# A helical minibinder and its variants against a DNA binding protein

Our starting design was a 72-residue minibinder that sat with its first two helices against the target, a DNA binding protein.

The target sequence: MAESKKDVKEETKKAKAAPKQPTPIKPYIHVDTFLKTAIPLFGMSNVQAAGFRALMNGRQYQRDEQVFVDELKAYLKIK

The starting binder: SAQARRELAQIVRFGRLRDPEEFNERGGRRYMRNFRRALSEMVSEEEVERDMAMFERIMEEGLAEAAAEANN

Predicted starting complex, target first:
Amino acid sequence: MAESKKDVKEETKKAKAAPKQPTPIKPYIHVDTFLKTAIPLFGMSNVQAAGFRALMNGRQYQRDEQVFVDELKAYLKIK
Amino acid sequence: SAQARRELAQIVRFGRLRDPEEFNERGGRRYMRNFRRALSEMVSEEEVERDMAMFERIMEEGLAEAAAEANN
């Protein structure tokens, strides 16, 4: 007694994905790299620098330096 | 120094205004831990101990003031 039927396989046409679009990537700026310039620029003490670095913990990398500037100005009460 | 004390007090005041949930009892301890780590990379161990003792007192005072204000 035989009950087998074989499935017929058909060739499928291959499709290629369209070429990818280039994406601009800004380099990340580490908070320590930012502070190397900001400390002398804003006249920060070691206490102020350590405080800001601790404040930015978990956010040490930013693509937009303005984020660091805005946070630092608020932290130092610079208008 | 007197300037360091003022700077540490400013840190506590800023943190409480900007992120009150971060500068509660639990978050304050976490912040001080991170601050100590950062400071240890910048100054000697003797300066770290001195500044941290001062910071702990200022943080405790700030938390006590916040608790008193919440009970008004």

On the binder's first helix, Glu7 hydrogen-bonded to target Ser45, Leu8 met Val47, Ile11 and Phe14 leaned on Tyr75, and Arg18 formed a salt bridge with Glu71. The second helix laid Tyr31, Asn34, Phe35, Ala38, Leu39 and Met42 along the target's largely helical stretch from Asn46 to Asn57, while binder Glu41 paired with target Arg53.

All structures and effects here came from computation, not from experiment. Each step was compared with the best design so far, which we will call the template.

## E7R and I11V

Together, E7R and I11V were predicted to destabilize the complex severely, and we kept the starting design. The variant could not be placed reliably on the target. One mutation reversed the charge beside target Ser45 and Gln48, and the other shortened the side chain resting on target Tyr75. Either could have been responsible.

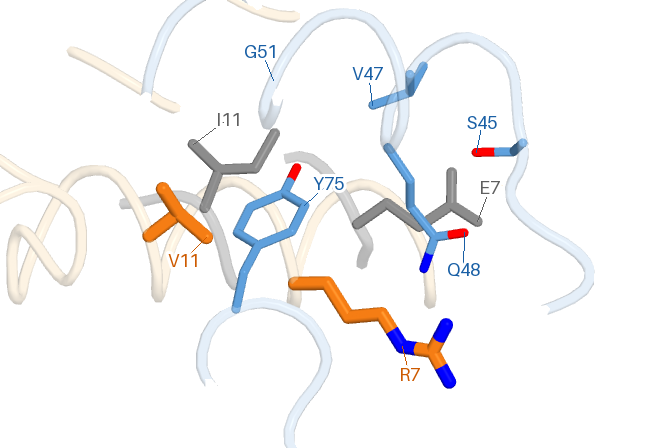
E7R and I11V are overlaid on the earlier pose near target Ser45, Gln48 and Tyr75, with old side chains gray, new ones orange and target residues blue. Each close-up shows one of several predicted models, with close polar atoms joined by dashes; the text follows the consensus of the predictions, so the two can differ.

## Q3R and E22G

The pair Q3R and E22G was predicted to stabilize the complex and entered the template. On the first helix, Gln3 had made no lasting contact, whereas Arg3 grazed target Gly43 and Ser45. Loop position 22 had no steady partner before or after. Elsewhere, binder Arg18 was no longer close to the like-charged target Arg59, although binder Tyr31 lost contacts with Gly51 and Ala54. This step alone could credit neither mutation.

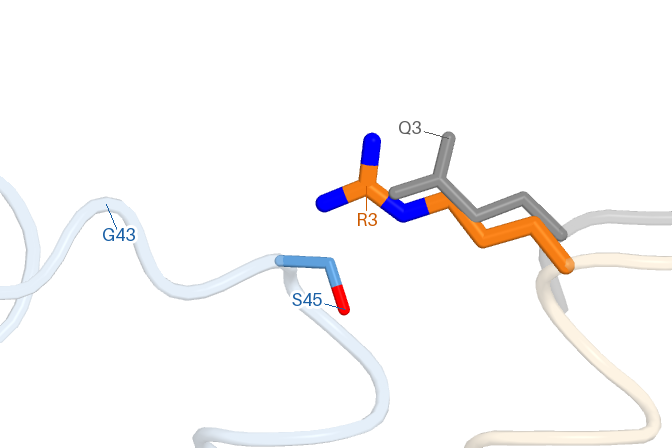
Q3R is shown beside target Gly43 and Ser45.

## R13K and F23L

Combining R13K with F23L was predicted to destabilize the complex greatly, so the template stood. In it, binder Arg13 lay against target Ile78 and Lys79 and hydrogen-bonded to the Lys79 backbone, while Phe23, in a binder loop, brushed target Leu55. The variant had no dependable binding geometry. Lysine keeps the charge but lacks arginine's broad guanidinium group, which may have mattered, though the smaller residue at 23 could also have contributed.

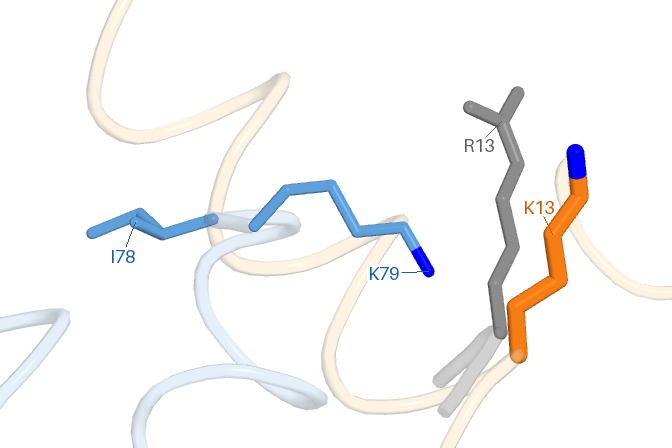
R13K appears with target Ile78 and Lys79.

## N24D and G62A

With N24D and G62A, predicted stability was essentially unchanged, and neither was retained. Binder position 24 lay in a loop and position 62 in the third helix, both without steady target contact in either form. Binder Arg18 came close to target Arg59 again, at no evident net cost.

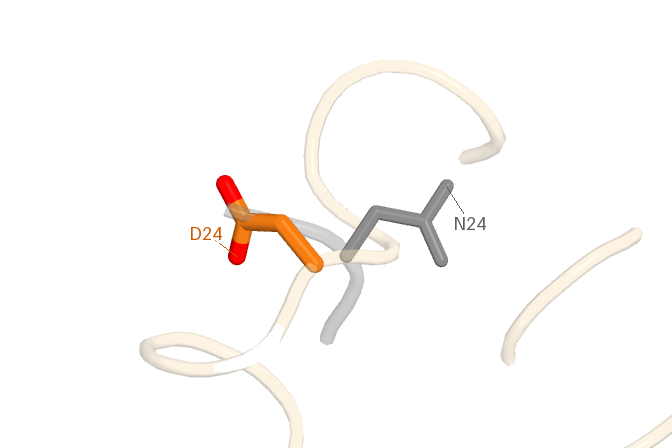
N24D is shown with no target residue near enough to draw.

## A4V

The single mutation A4V was predicted to stabilize the complex, and it was carried forward. Ala4, early in the first helix, had no steady partner, but valine just reached target Val47. Its extra methyl groups plausibly extended the hydrophobic patch where binder Leu8 and Phe35 already sat. The gain came even with binder Arg18 back near target Arg59.

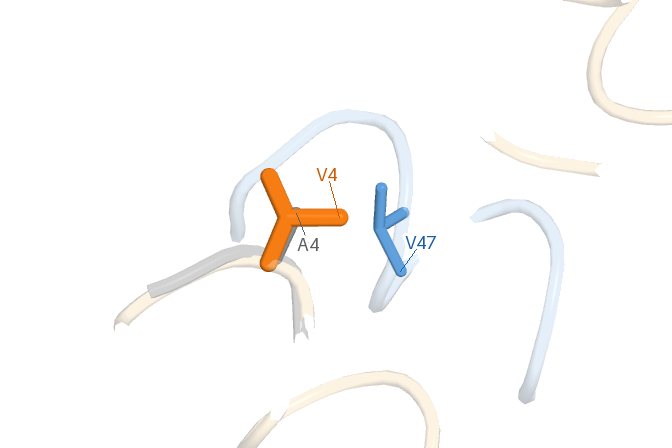
A4V is shown next to target Val47.

## L39N and M42L

L39N with M42L was predicted to destabilize the complex sharply and was set aside. On the second helix, Leu39 and Met42 had both covered target Asn46 and Ala50, with the methionine also reaching Ala49. No trustworthy arrangement emerged for the variant. A polar amide may suit that alanine-rich surface poorly, and branched leucine may not fit where flexible methionine did, but the effects were not separated.

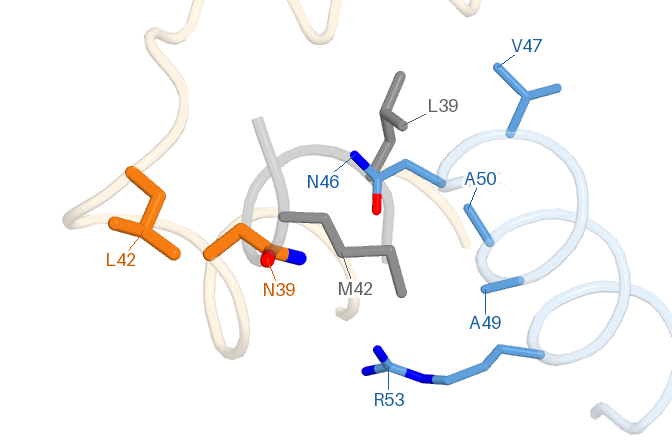
L39N and M42L are superimposed on the earlier pose near target Asn46, Ala49 and Ala50.

## N34L

N34L was predicted to leave the complex about as stable as before, so Asn34 stayed. Both side chains rested on target Ala54 and Asn57 from the second helix. Apparently this spot, between a methyl group and a polar amide, accepted either chemistry at a similar size.

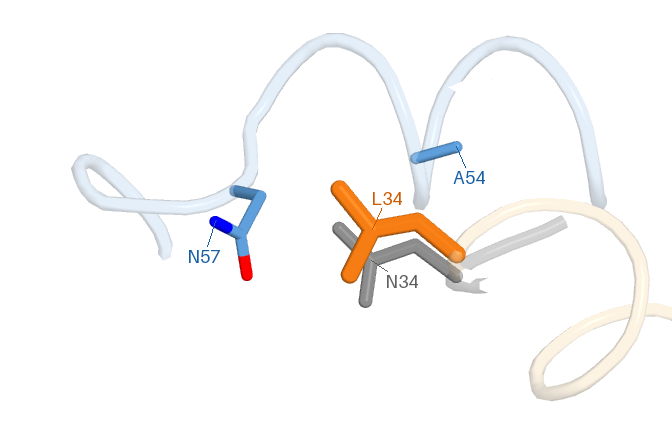
N34L appears alongside target Ala54 and Asn57.

## E7N

E7N was predicted to destabilize the complex and was not adopted. Like the glutamate, Asn7 hydrogen-bonded to target Ser45 and lay against Val47 and Gln48, and binder Tyr31 even regained target Ala54. The side chain became shorter and neutral, but the contacts did not explain the loss.

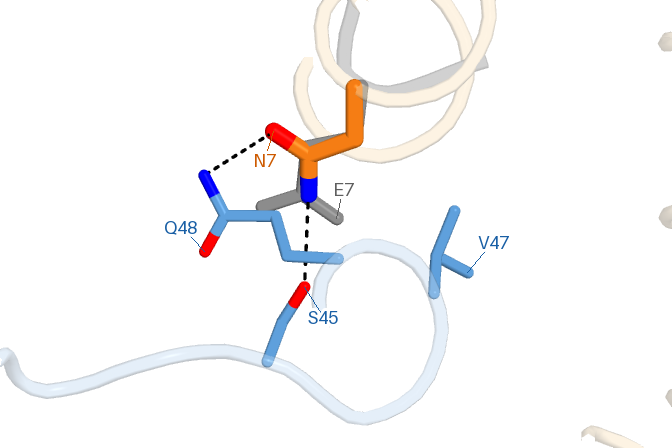
E7N is shown with target Ser45, Val47 and Gln48.

## G15Y and F35I

Introducing G15Y and F35I was predicted to destabilize the complex, leaving the template as it was. Tyr15, on the first helix, only skimmed target Leu55, as glycine had. On the second helix, Phe35 had spanned target Val47, Ala50 and Gly51, whereas Ile35 met Gly51 and Ala54. Binder Ile11, Asn34 and Leu39 also lost contacts. A flat ring may cover this surface better than a branched chain, although the bulky tyrosine could also have disturbed the fit.

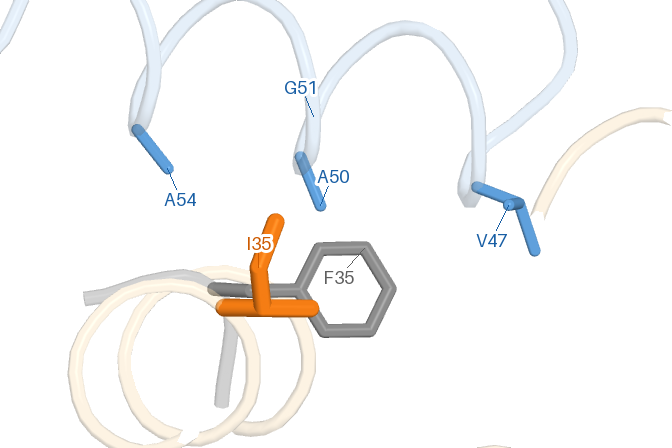
F35I is shown among target Val47, Ala50, Gly51 and Ala54.

## G15L

G15L was predicted to stabilize the complex and became part of the template. Leucine, like glycine, made only glancing contact with target Leu55, but the surroundings changed. Binder Tyr31 recovered its hydrogen bond to the target Gly51 backbone and its contact with Ala54. Meanwhile, binder Gln10 lost a hydrogen bond to target Gln48, and binder Ile11 lost contact with Gly51 and Leu55. The benefit may have been indirect, since leucine favors a helix far more than glycine does.

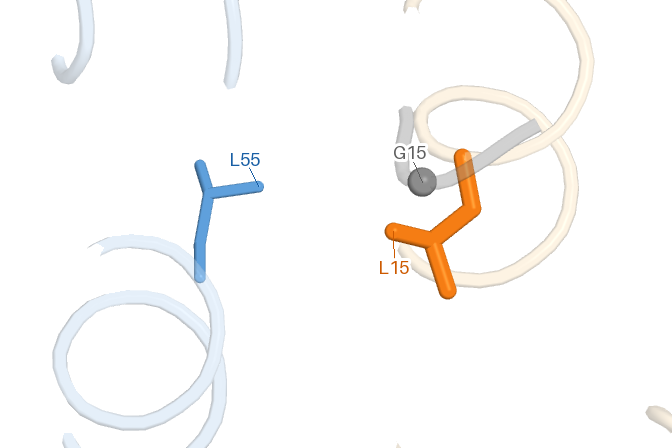
G15L appears beside target Leu55.

## G22R and G28A

G22R and G28A made no appreciable difference to predicted stability and were dropped. Neither the binder's loop position 22 nor its second-helix position 28 engaged the target steadily, before or after. Replacing glycines was evidently no general recipe for improvement.

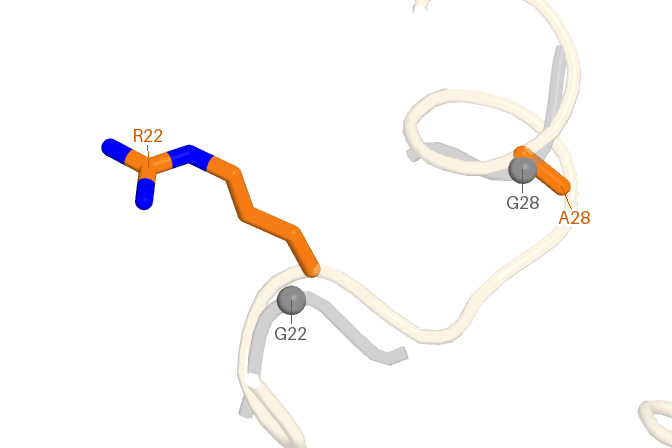
G22R and G28A are shown without target residues, none being close enough to draw.

## R18E and Y31F

The combination of R18E and Y31F was predicted to be roughly neutral for the complex and was not kept. Glu18 gave up the salt bridge to target Glu71, but also escaped the like charge of Arg59. Phe31, lacking a hydroxyl, lost the hydrogen bond to target Gly51 yet still covered Gly51, Ala54 and Leu55. Binder Gln10 and Arg13 also lost hydrogen bonds to the target backbone. Either these polar contacts contributed little, or gains and losses cancelled.

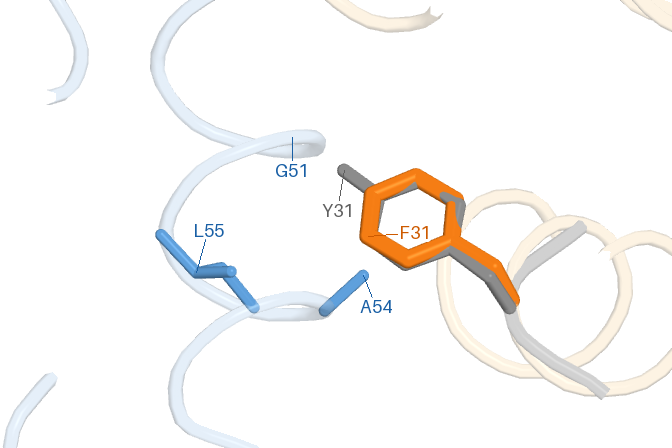
Y31F is shown against target Gly51, Ala54 and Leu55.

## L8K and Q10V

L8K paired with Q10V was predicted to destabilize the complex, and both were discarded. Leu8 had nestled against target Val47, which Lys8 hardly reached, and binder Val4 lost its hold there too. Val10 exchanged glutamine's hydrogen bond to the target Ile78 backbone for contact with Lys79, which binder Arg13 no longer lay against. A charge beside hydrophobic Val47 was a plausible cause, though L8K was not tested alone.

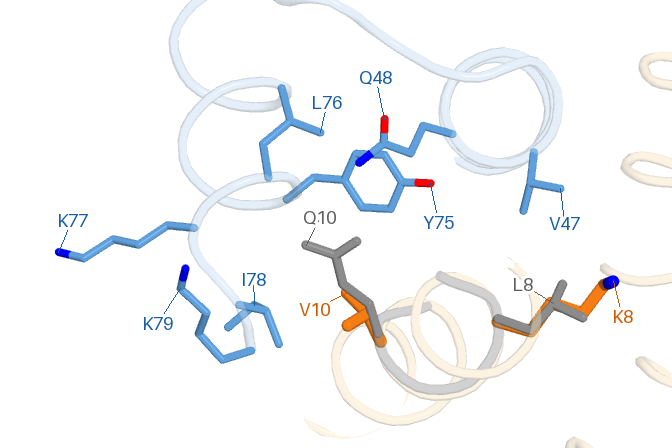
L8K and Q10V appear with target residues including Val47, Ile78 and Lys79.

## V43Y

V43Y was predicted to destabilize the complex, so valine remained. From the loop after the second helix, both residues touched target Asn46. With tyrosine, however, binder Glu41 lost its salt bridge to target Arg53, and binder Met42 lost target Ala49. The larger ring may have nudged the end of the helix out of place.

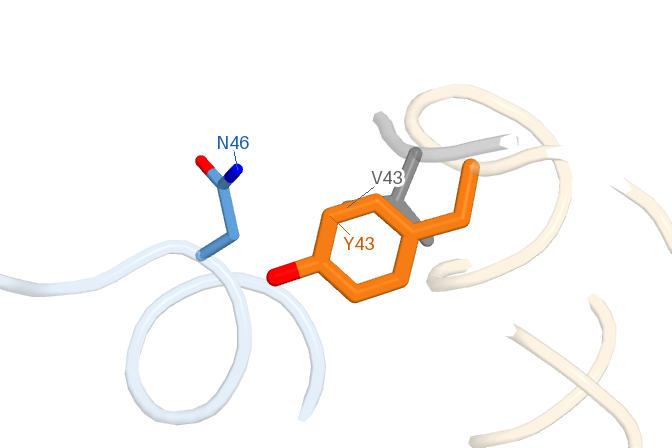
V43Y is shown next to target Asn46.

## R3Q

The reversal R3Q left predicted stability about level, and the template kept Arg3. Glutamine lost the faint contacts with target Gly43 and Ser45, which therefore seemed dispensable. This hinted that the earlier paired gain owed more to removing binder Glu22, although the template had changed in between.

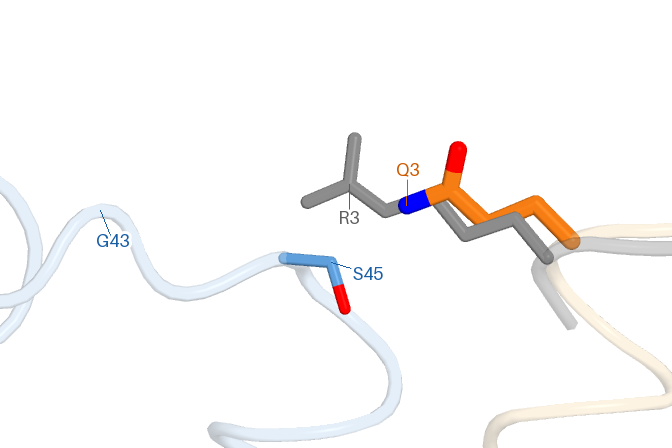
R3Q appears near target Gly43 and Ser45.

## Q10I

Q10I was predicted neither to stabilize nor to destabilize the complex appreciably, and Gln10 stayed. Isoleucine lay on target Ile78 and Lys79 without the backbone hydrogen bond, while binder Arg13 stopped resting on Lys79. Valine had done much the same, which strengthened the suspicion that Lys8 caused the loss in that earlier pair.

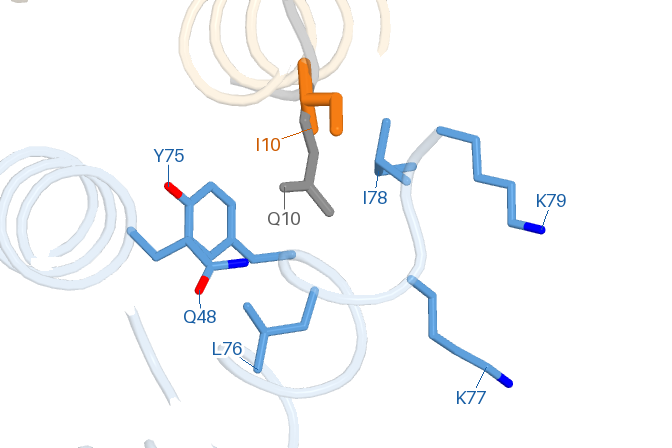
Q10I is shown with target Gln48 and the stretch from Tyr75 to Lys79.

## E7G

E7G had little effect on the predicted stability of the complex and was not carried forward. Glycine lost the contacts with target Ser45 and Gln48 and only grazed Val47. In possible compensation, binder Gln10 gained a hydrogen bond to target Gln48, and binder Ile11 settled on target Gly51. Since glycine was tolerated, lost charge or length alone could not readily explain the asparagine result.

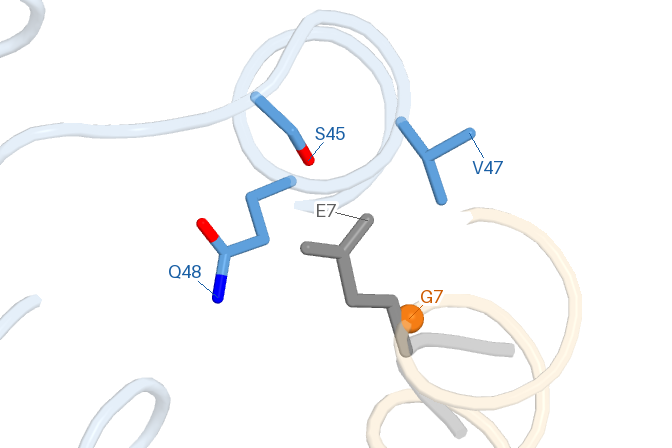
E7G is shown beside target Ser45, Val47 and Gln48.

## The design with Q3R, A4V, G15L and E22G

The best design overall carried Q3R, A4V, G15L and E22G, and its complex was predicted to be far more stable than the starting one, with a confidently modelled interface.

Its sequence: SARVRRELAQIVRFLRLRDPEGFNERGGRRYMRNFRRALSEMVSEEEVERDMAMFERIMEEGLAEAAAEANN

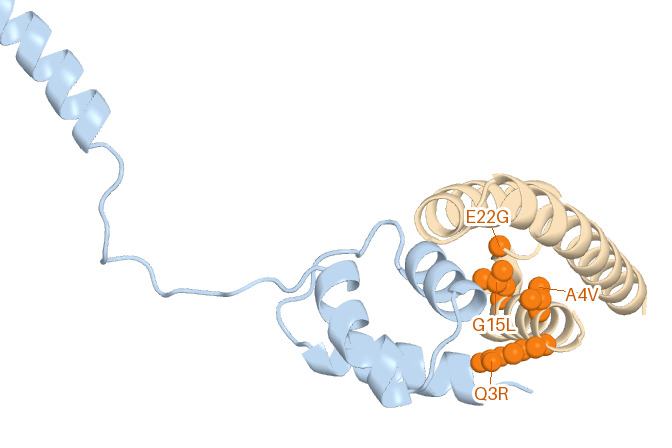
The whole complex is shown with the target pale blue, the binder pale orange and the side chains that differ from the start as orange spheres.

So what did this target want from a binder? The predictions favored hydrophobic cover along the target helix bearing Val47, Ala50, Gly51, Ala54 and Leu55. Binder Val4, Leu8 and Phe35 surrounded Val47, Leu39 and Met42 covered Asn46 and Ala50, and an aromatic ring at binder position 31 lay over Ala54 and Leu55. Alongside, binder Ile11 and Phe14 met target Tyr75, and leucine was preferred to glycine at binder position 15.

Among the polar contacts, the favored design kept binder Arg13 at target Lys79 and binder Glu41 at target Arg53, though neither was probed alone. Binder positions 10 and 34 accepted hydrophobic replacements, and position 7 accepted glutamate or glycine but fared worse with asparagine.

The predictions also argued against a bulky ring at binder position 43 and, most strongly, against the pairs E7R with I11V, R13K with F23L, and L39N with M42L. With the caution that paired mutations require, they favored keeping binder positions 8 and 39 nonpolar and position 35 aromatic.